Nanobody variants against a Hyphomicrobiales DUF982 protein

The surface covered by this nanobody, on a DUF982 domain-containing protein from Hyphomicrobiales, was mostly helical. Two helical stretches presented leucine and isoleucine side chains among charged and polar ones, and the loop between them carried a tryptophan.

Target sequence: MRRQQEGRKGHLTPEEQRRYRLAKRRIREFEPVPVVVAKRGAVEICRLDDAVILLIGKWPPAFATSAKRLTAISLCREALEGRIWPDIARKAFVSAAEEAGLLNTAPPTAGPQERA

Starting nanobody sequence: EVQLVESGGGLVQPGGSLRLSCAASGRTSNIIHQAWYRQAPGKGRELVAGIIIGVGASYADSVKGRFTISRDNAKNTLYLQMNSLRPEDTAVYYCAAFTRTLPGGSDSDIIFTSYWGQGTLVTVSS

Predicted structure:
């Protein structure tokens, strides 16, 4: 990304600002993945760096050596480097989260998820 | 080490179809992800489609609904079915395979390695 474009962000037209935000989202974000995290409850993961934090720091110990977890870590890191699409990393993350029982597949409720 | 050999490129009219193949050999058991990239003259290389072994496939927006990536696990062969071809699909298509190894047993020791084929030319022209 050109530094001049980033340094001029405050002077961008509304359309230019929208294109800039969409481009940044495409690089680092993916479609939300609803998960349940111990002690935090229901959250949505939509950023590559947040997925890596969960995979490394908050993963259920019973699945720490899972091939799916290790694949998700690898592909999220590659996507952060721009070598693959965030959607590819997302699919790996969803597969690992499903194996570990973290996916929140319950219908939405009217209020926040009750606890951790 | 992994070796990849692409085939199936050629000249085709707009609206036509081609099927690319990529035969993998060597230490293929560590492959976790395979993909097709393409590079048009004077442009950078771009990802076209990718597949995660045992999980699923993803596509560039420009090829969704027209291209299908698939894999025959018994033959260790990756495919790209390209339908409804357009002149802007003209490029050299590269097969890639990505391996993961964990020699130290720690997350920080993950080694991710890429292997590439020689490319196969696809020309879409009337």
């Amino acid at each position: 990304m050109r530094r001049q474009q980033e340094g001029r962000k405050g002077h961008l037209t509304p359309e230019e600002q929208r294109r800039y935000r969409l481009a940044k989202r495409r690089i680092r974000e993916f479609e939300p993945v609803p998960v349940v995290v111990a002690k935090r409850g229901a959250v949505e993961i939509c950023r590559l760096d947040d997925a890596v934090i969960l995979l490394i720091g908050k993963w259920p110990p019973a699945f720490a050596t899972s091939a799916k977890r290790l694949t998700a870590i690898s592909l999220c890191r590659e996507a952060l480097e721009g070598r693959i699409w965030p959607d590819i990393a997302r699919k790996a993350f969803v597969s690992a989260a499903e194996e570990a029982g973290l996916l929140n597949t319950a219908p939405p409720t009217a209020g926040p998820q009750e606890r951790a | 080490e992994v070796q990849l050999v692409e085939s199936g490129g050629g000249l085709v009219q707009p609206g036509g179809s081609l099927r690319l193949s990529c035969a993998a050999s060597g230490r293929t058991s560590n492959i976790i992800h395979q993909a097709w990239y393409r590079q048009a003259p004077g442009k950078g290389r771009e990802l076209v489609a990718g597949i995660i072994i045992g999980v699923g496939a993803s596509y560039a927006d420009s090829v969704k609904g027209r291209f299908t990536i698939s894999r025959d696990n018994a033959k260790n062969t990756l495919y790209l079915q390209m339908n409804s071809l357009r002149p802007e699909d003209t490029a050299v298509y590269y097969c890639a395979a990505f391996t993961r190894t964990l020699p130290g047993g720690s997350d920080s020791d993950i080694i991710f390695t890429s292997y590439w084929g020689q490319g196969t030319l696809v020309t879409v022209s009337s």

All structures and binding outcomes were computed, and none was measured. Numbering runs sequentially along each chain rather than by an antibody scheme.

At the start, the binder's CDR1 and CDR2 met a patch around target Leu75 and Ile88, its framework lay against target Arg83 and Trp85, and its CDR3 followed the target helix from Arg69 to Glu78. Each trial edited the working design, meaning the best binder so far, and was compared with it.

Trial 1, G56Y in CDR2, ranked worse. Gly56 had only grazed target Lys91, and the tyrosine could not be placed reliably, so its contacts offered no explanation. The loop may have needed glycine's small size or backbone freedom.

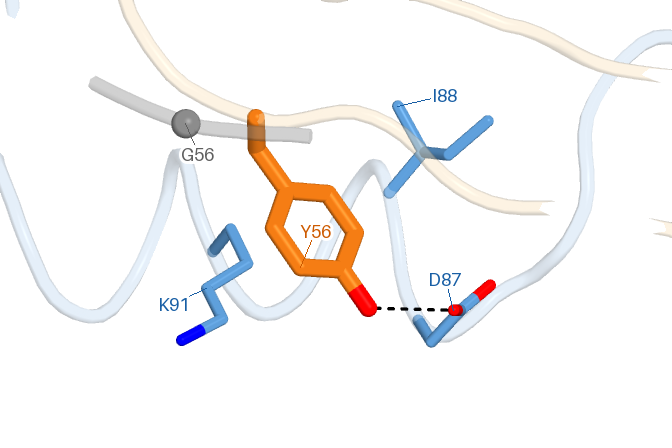
G56Y is shown with the old side chain in gray, the new one in orange, and target Asp87, Ile88 and Lys91 in blue. Here and below, any dashes link polar atoms that lie close in one sampled model; only those that persist from model to model count as bonds in the text.

Trial 2, F112V in CDR3, came out far ahead in the prediction and became the working design. Phenylalanine had rested against target Ser74, Leu75 and Glu78. Valine kept Ser74 and Glu78 but gave up Leu75, while binder Ile52 lost target Lys91. Since the gain came despite lost contacts, a compact side chain probably fitted more comfortably against this helix.

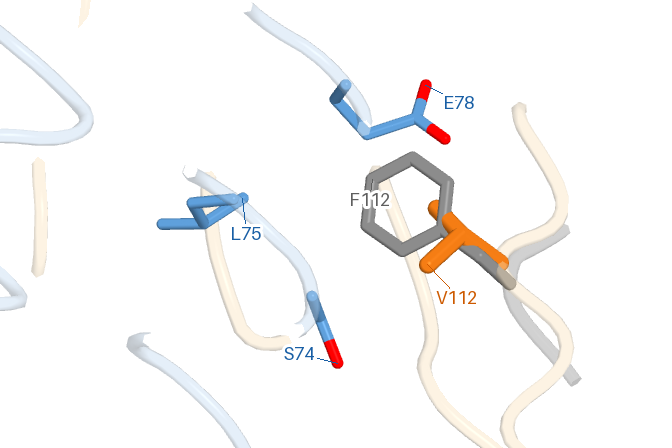
F112V is shown with target Ser74, Leu75 and Glu78.

Trial 3, I52W in CDR2, was predicted to impair binding greatly. Isoleucine had sat among target Leu75, Ile88 and Ala92, and tryptophan exchanged Ala92 for Ile84. New contacts appeared elsewhere, but binder His33 lost target Ile88 and binder Val55 lost target Ser95. The large indole may have pushed neighboring residues out of place.

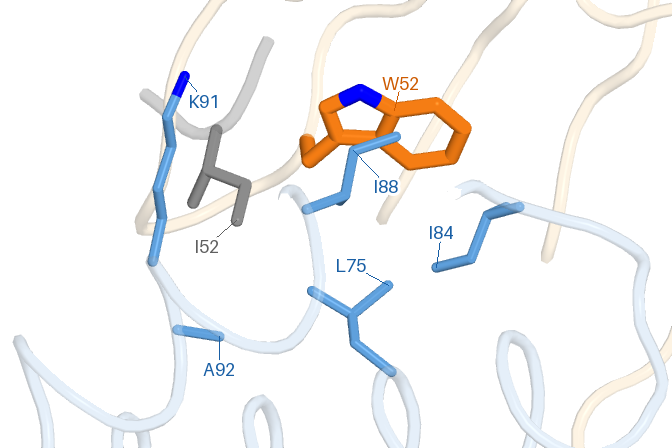
I52W is shown with target Leu75, Ile84, Ile88, Lys91 and Ala92.

In trial 4, R100L in CDR3 left the ranking about level and was not kept. Leucine leaned on target Leu70 as arginine had, suggesting that this contact needed no positive charge. Binder Ile52 regained target Lys91, while binder Asp107 lost its backbone hydrogen bond to target Arg77.

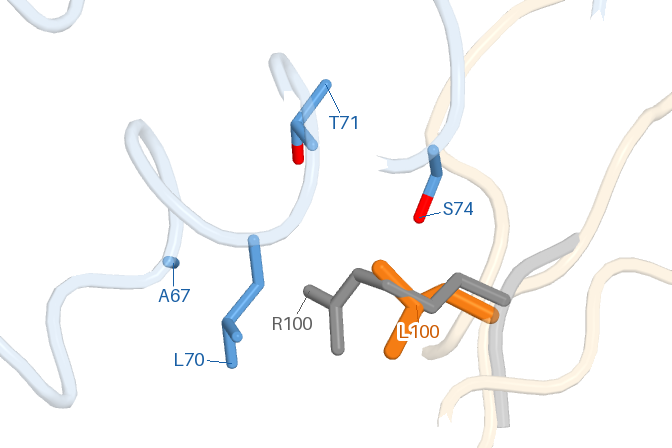
R100L is shown with target Ala67, Leu70, Thr71 and Ser74.

Trial 5, G56L/D107S in CDR2 and CDR3, came out behind. Leu56, like glycine, only brushed target Lys91. Ser107 kept the backbone hydrogen bond to target Arg77 but lacked aspartate's salt bridge to Arg69 and its contact with Ile73. Binder Ser58 and Arg100 gained hydrogen bonds, while binder Val55 left target Ser95. Either edit could have caused the decline.

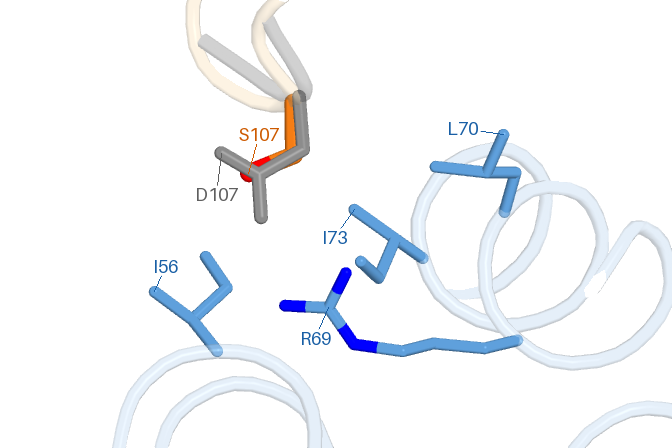
D107S is shown with target Ile56, Arg69, Leu70 and Ile73.

Trial 6, F98L in CDR3, was predicted to improve binding and joined F112V in the working design. Phenylalanine had pressed against target Ile84, whereas leucine only skimmed target Leu75, Glu78 and Ile84. These lighter contacts did not explain the gain, though removing a rigid ring may have eased crowding.

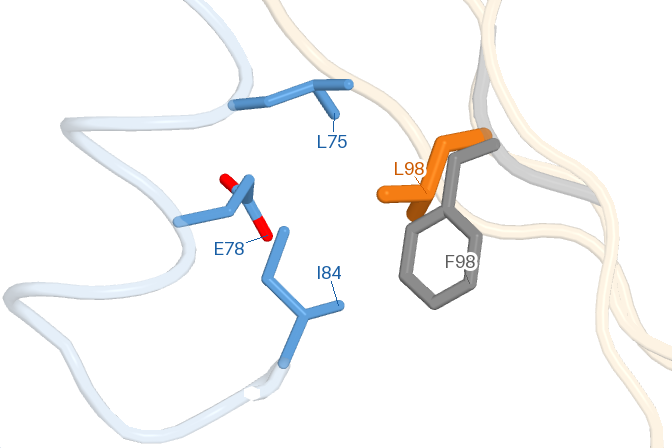
F98L is shown with target Leu75, Glu78 and Ile84.

With I32L in CDR1, trial 7 ranked far worse. Both side chains contacted target Thr71 and Leu75, leaving the drop unexplained. Isoleucine branches nearer the backbone than leucine, so shape may have mattered even with size and hydrophobicity preserved.

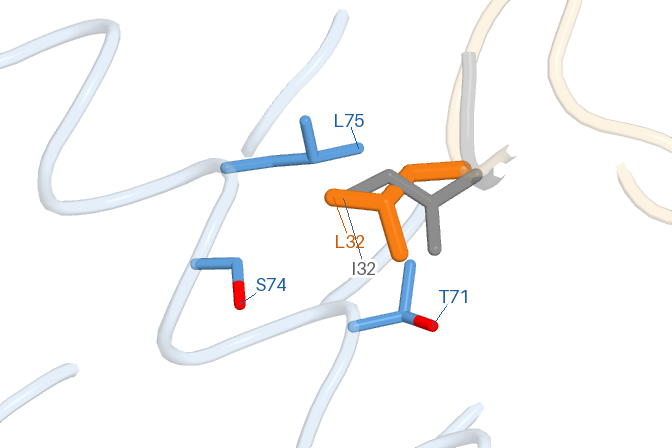
I32L is shown with target Thr71, Ser74 and Leu75.

Trial 8, I110M in CDR3, fell behind in the prediction. Methionine retained isoleucine's contact with target Ile73 and also reached Leu70. Binder Leu98 settled against target Glu78, but binder Asp107 lost its backbone hydrogen bond to target Arg77. The extra reach perhaps failed to repay the cost of ordering a more flexible side chain.

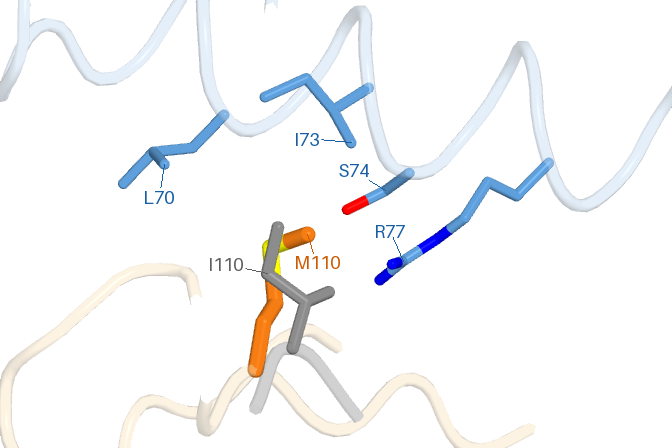
I110M is shown with target Leu70, Ile73, Ser74 and Arg77.

For trial 9, the CDR3 pair R100K/L102S was predicted to impair binding severely. Lys100 kept arginine's contact with target Leu70 and added Thr71. Leu102 had lightly touched target Leu70, while serine made no lasting contact. Losing nonpolar cover there was a plausible cause, but the two edits were not tested separately.

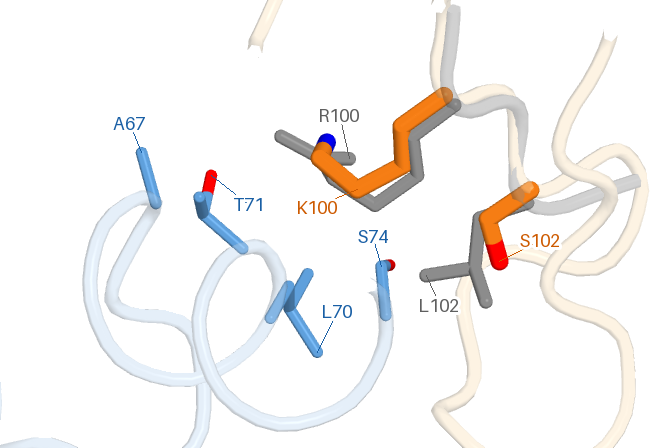
R100K/L102S is shown with target Ala67, Leu70, Thr71 and Ser74.

Trial 10, R100A, made little difference to predicted binding and was set aside. Even alanine maintained the contact with target Leu70, which binder Ile110 now also reached. Together with R100L, this suggested that neither arginine's length nor its charge was essential.

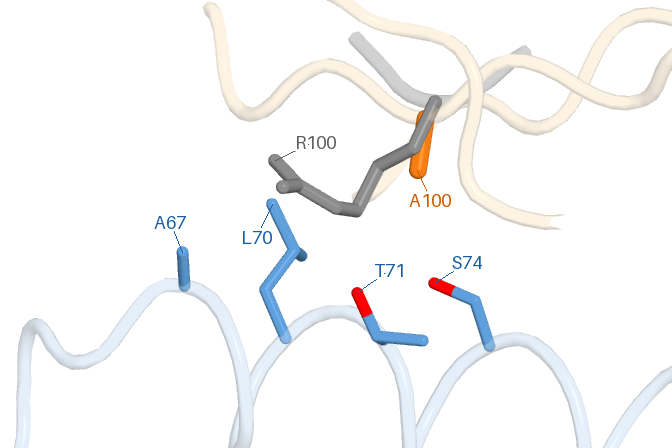
R100A is shown with target Ala67, Leu70, Thr71 and Ser74.

In trial 11, S58L in CDR2 ranked about the same and was not carried forward. Serine had contacted target Trp85 and Ile88 and hydrogen-bonded to Asp87. Leucine lay against Asp87 and Ile88 without that bond. Binder Leu47 gained target Ile88 as binder Ala60 lost target Trp85, so new nonpolar contact may have balanced the losses.

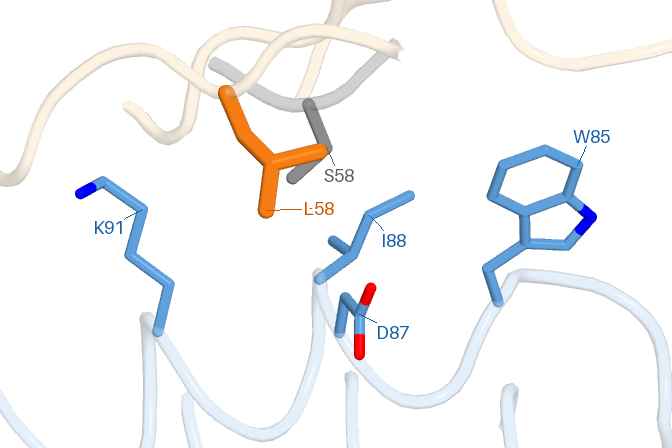
S58L is shown with target Trp85, Asp87, Ile88 and Lys91.

Trial 12, I52Y/S58K in CDR2, came out far behind. Ile52 had contacted target Leu75, Ile88, Lys91 and Ala92, of which tyrosine retained only Ile88. Lys58 replaced serine's hydrogen bond to target Asp87 with a salt bridge. Binder Val55 lost target Ser95, and binder Asp107 lost its bond to target Arg77. The result echoed I52W, although the lysine could also have contributed.

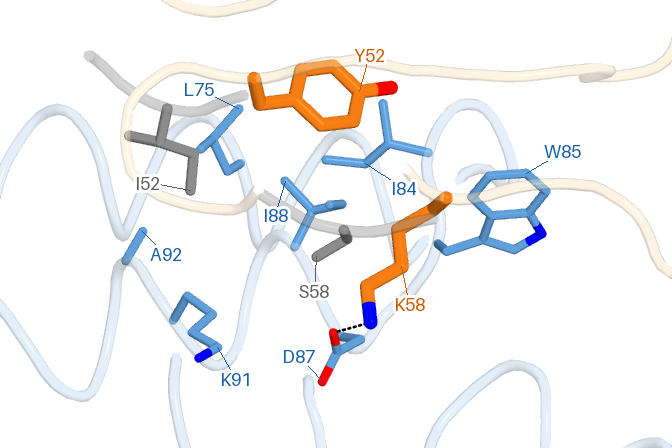
I52Y/S58K is shown with target Leu75, Ile84, Trp85, Asp87, Ile88, Lys91 and Ala92.

Trial 13, V112Y in CDR3, ranked far worse. Valine had met target Ser74 and Glu78, whereas tyrosine met Ser74 and Arg77. Binder Ile32 lost target Leu75, and hydrogen bonds to target Asp87 and Arg77 disappeared. As phenylalanine had also trailed valine, an aromatic ring seemed too bulky here.

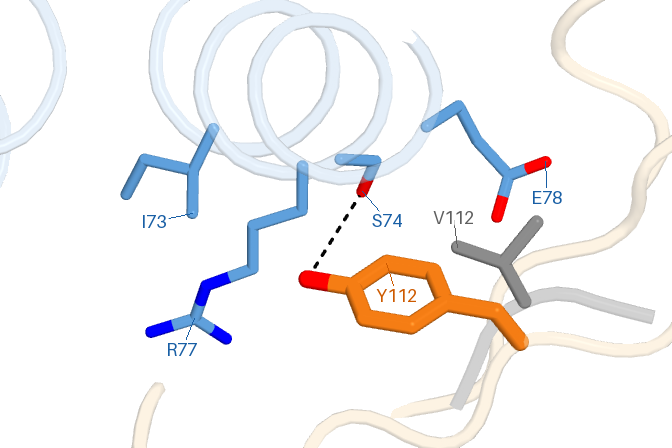
V112Y is shown with target Ile73, Ser74, Arg77 and Glu78.

Trial 14, H33F/L102I in CDR1 and CDR3, ranked better, and both edits entered the working design. His33 had contacted target Leu75 and Ile88, while phenylalanine lay against Ile84 and Ile88. Ile102 rested on target Leu70, which leucine had only grazed. Both changes plausibly suited these nonpolar surfaces, but neither could be credited alone.

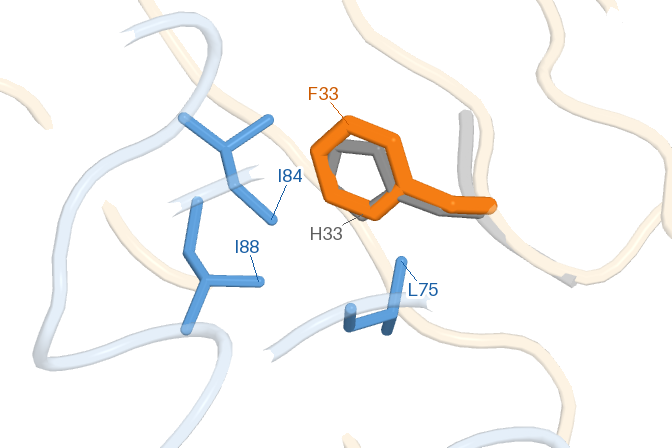
H33F is shown with target Leu75, Ile84 and Ile88.

Trial 15 applied I52W to the updated working design and came out far behind in the prediction. Tryptophan kept target Ala92 and reached Thr71 but lost isoleucine's contacts with Leu75, Ile88 and Lys91. Binder Val55 again left target Ser95. The intervening edits had apparently made no room for the indole.

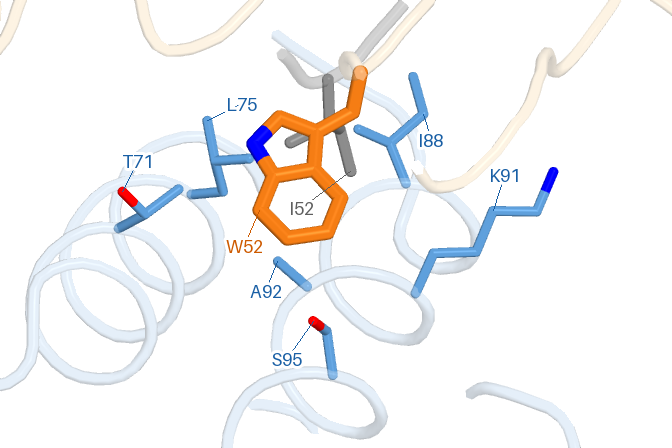
I52W is shown with target Thr71, Leu75, Ile88, Lys91, Ala92 and Ser95.

In trial 16, D107N in CDR3 left predicted binding essentially unchanged and was not kept. Aspartate's salt bridge to target Arg69 gave way to glancing contacts with target Ala64, Arg69 and Leu70. The bridge seemed to add little, perhaps because pairing charges also costs them favorable interactions with water.

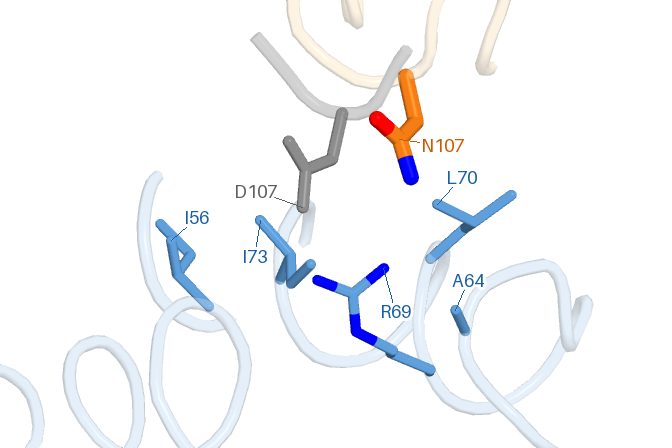
D107N is shown with target Ile56, Ala64, Arg69, Leu70 and Ile73.

The best design overall carried H33F/F98L/L102I/F112V. It ranked far better than the start, and its interface was predicted with confidence.

Final nanobody sequence: EVQLVESGGGLVQPGGSLRLSCAASGRTSNIIFQAWYRQAPGKGRELVAGIIIGVGASYADSVKGRFTISRDNAKNTLYLQMNSLRPEDTAVYYCAALTRTIPGGSDSDIIVTSYWGQGTLVTVSS

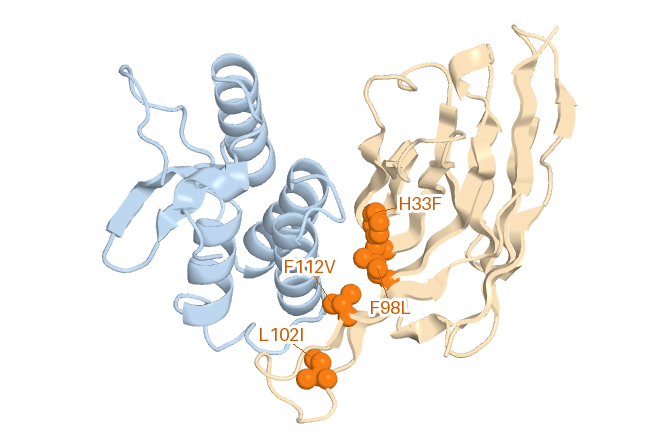
The whole final complex is shown with the target in pale blue, the binder in pale orange, and side chains that differ from the start as orange spheres.

Against this target, the predictions favored closely fitting nonpolar side chains. On the binder, these were Ile32 against target Thr71 and Leu75, Ile52 among target Leu75, Ile88, Lys91 and Ala92, and a compact Val112 against target Ser74 and Glu78. Leucine was preferred to phenylalanine at binder position 98, and isoleucine to methionine at 110. Binder Phe33 and Ile102 were favored as a pair, covering target Ile84, Ile88 and Leu70. The framework contacts with target Arg83 and Trp85 persisted but were not tested by edits.

Binder positions 58, 100 and 107 each tolerated the loss of a polar group or charge without a predicted gain. The changes to avoid, according to the predictions, were aromatic bulk at binder positions 52 and 112, leucine at 32, the R100K/L102S pair, and probably large replacements for Gly56. Side-chain shape appeared to matter more than added contacts or salt bridges.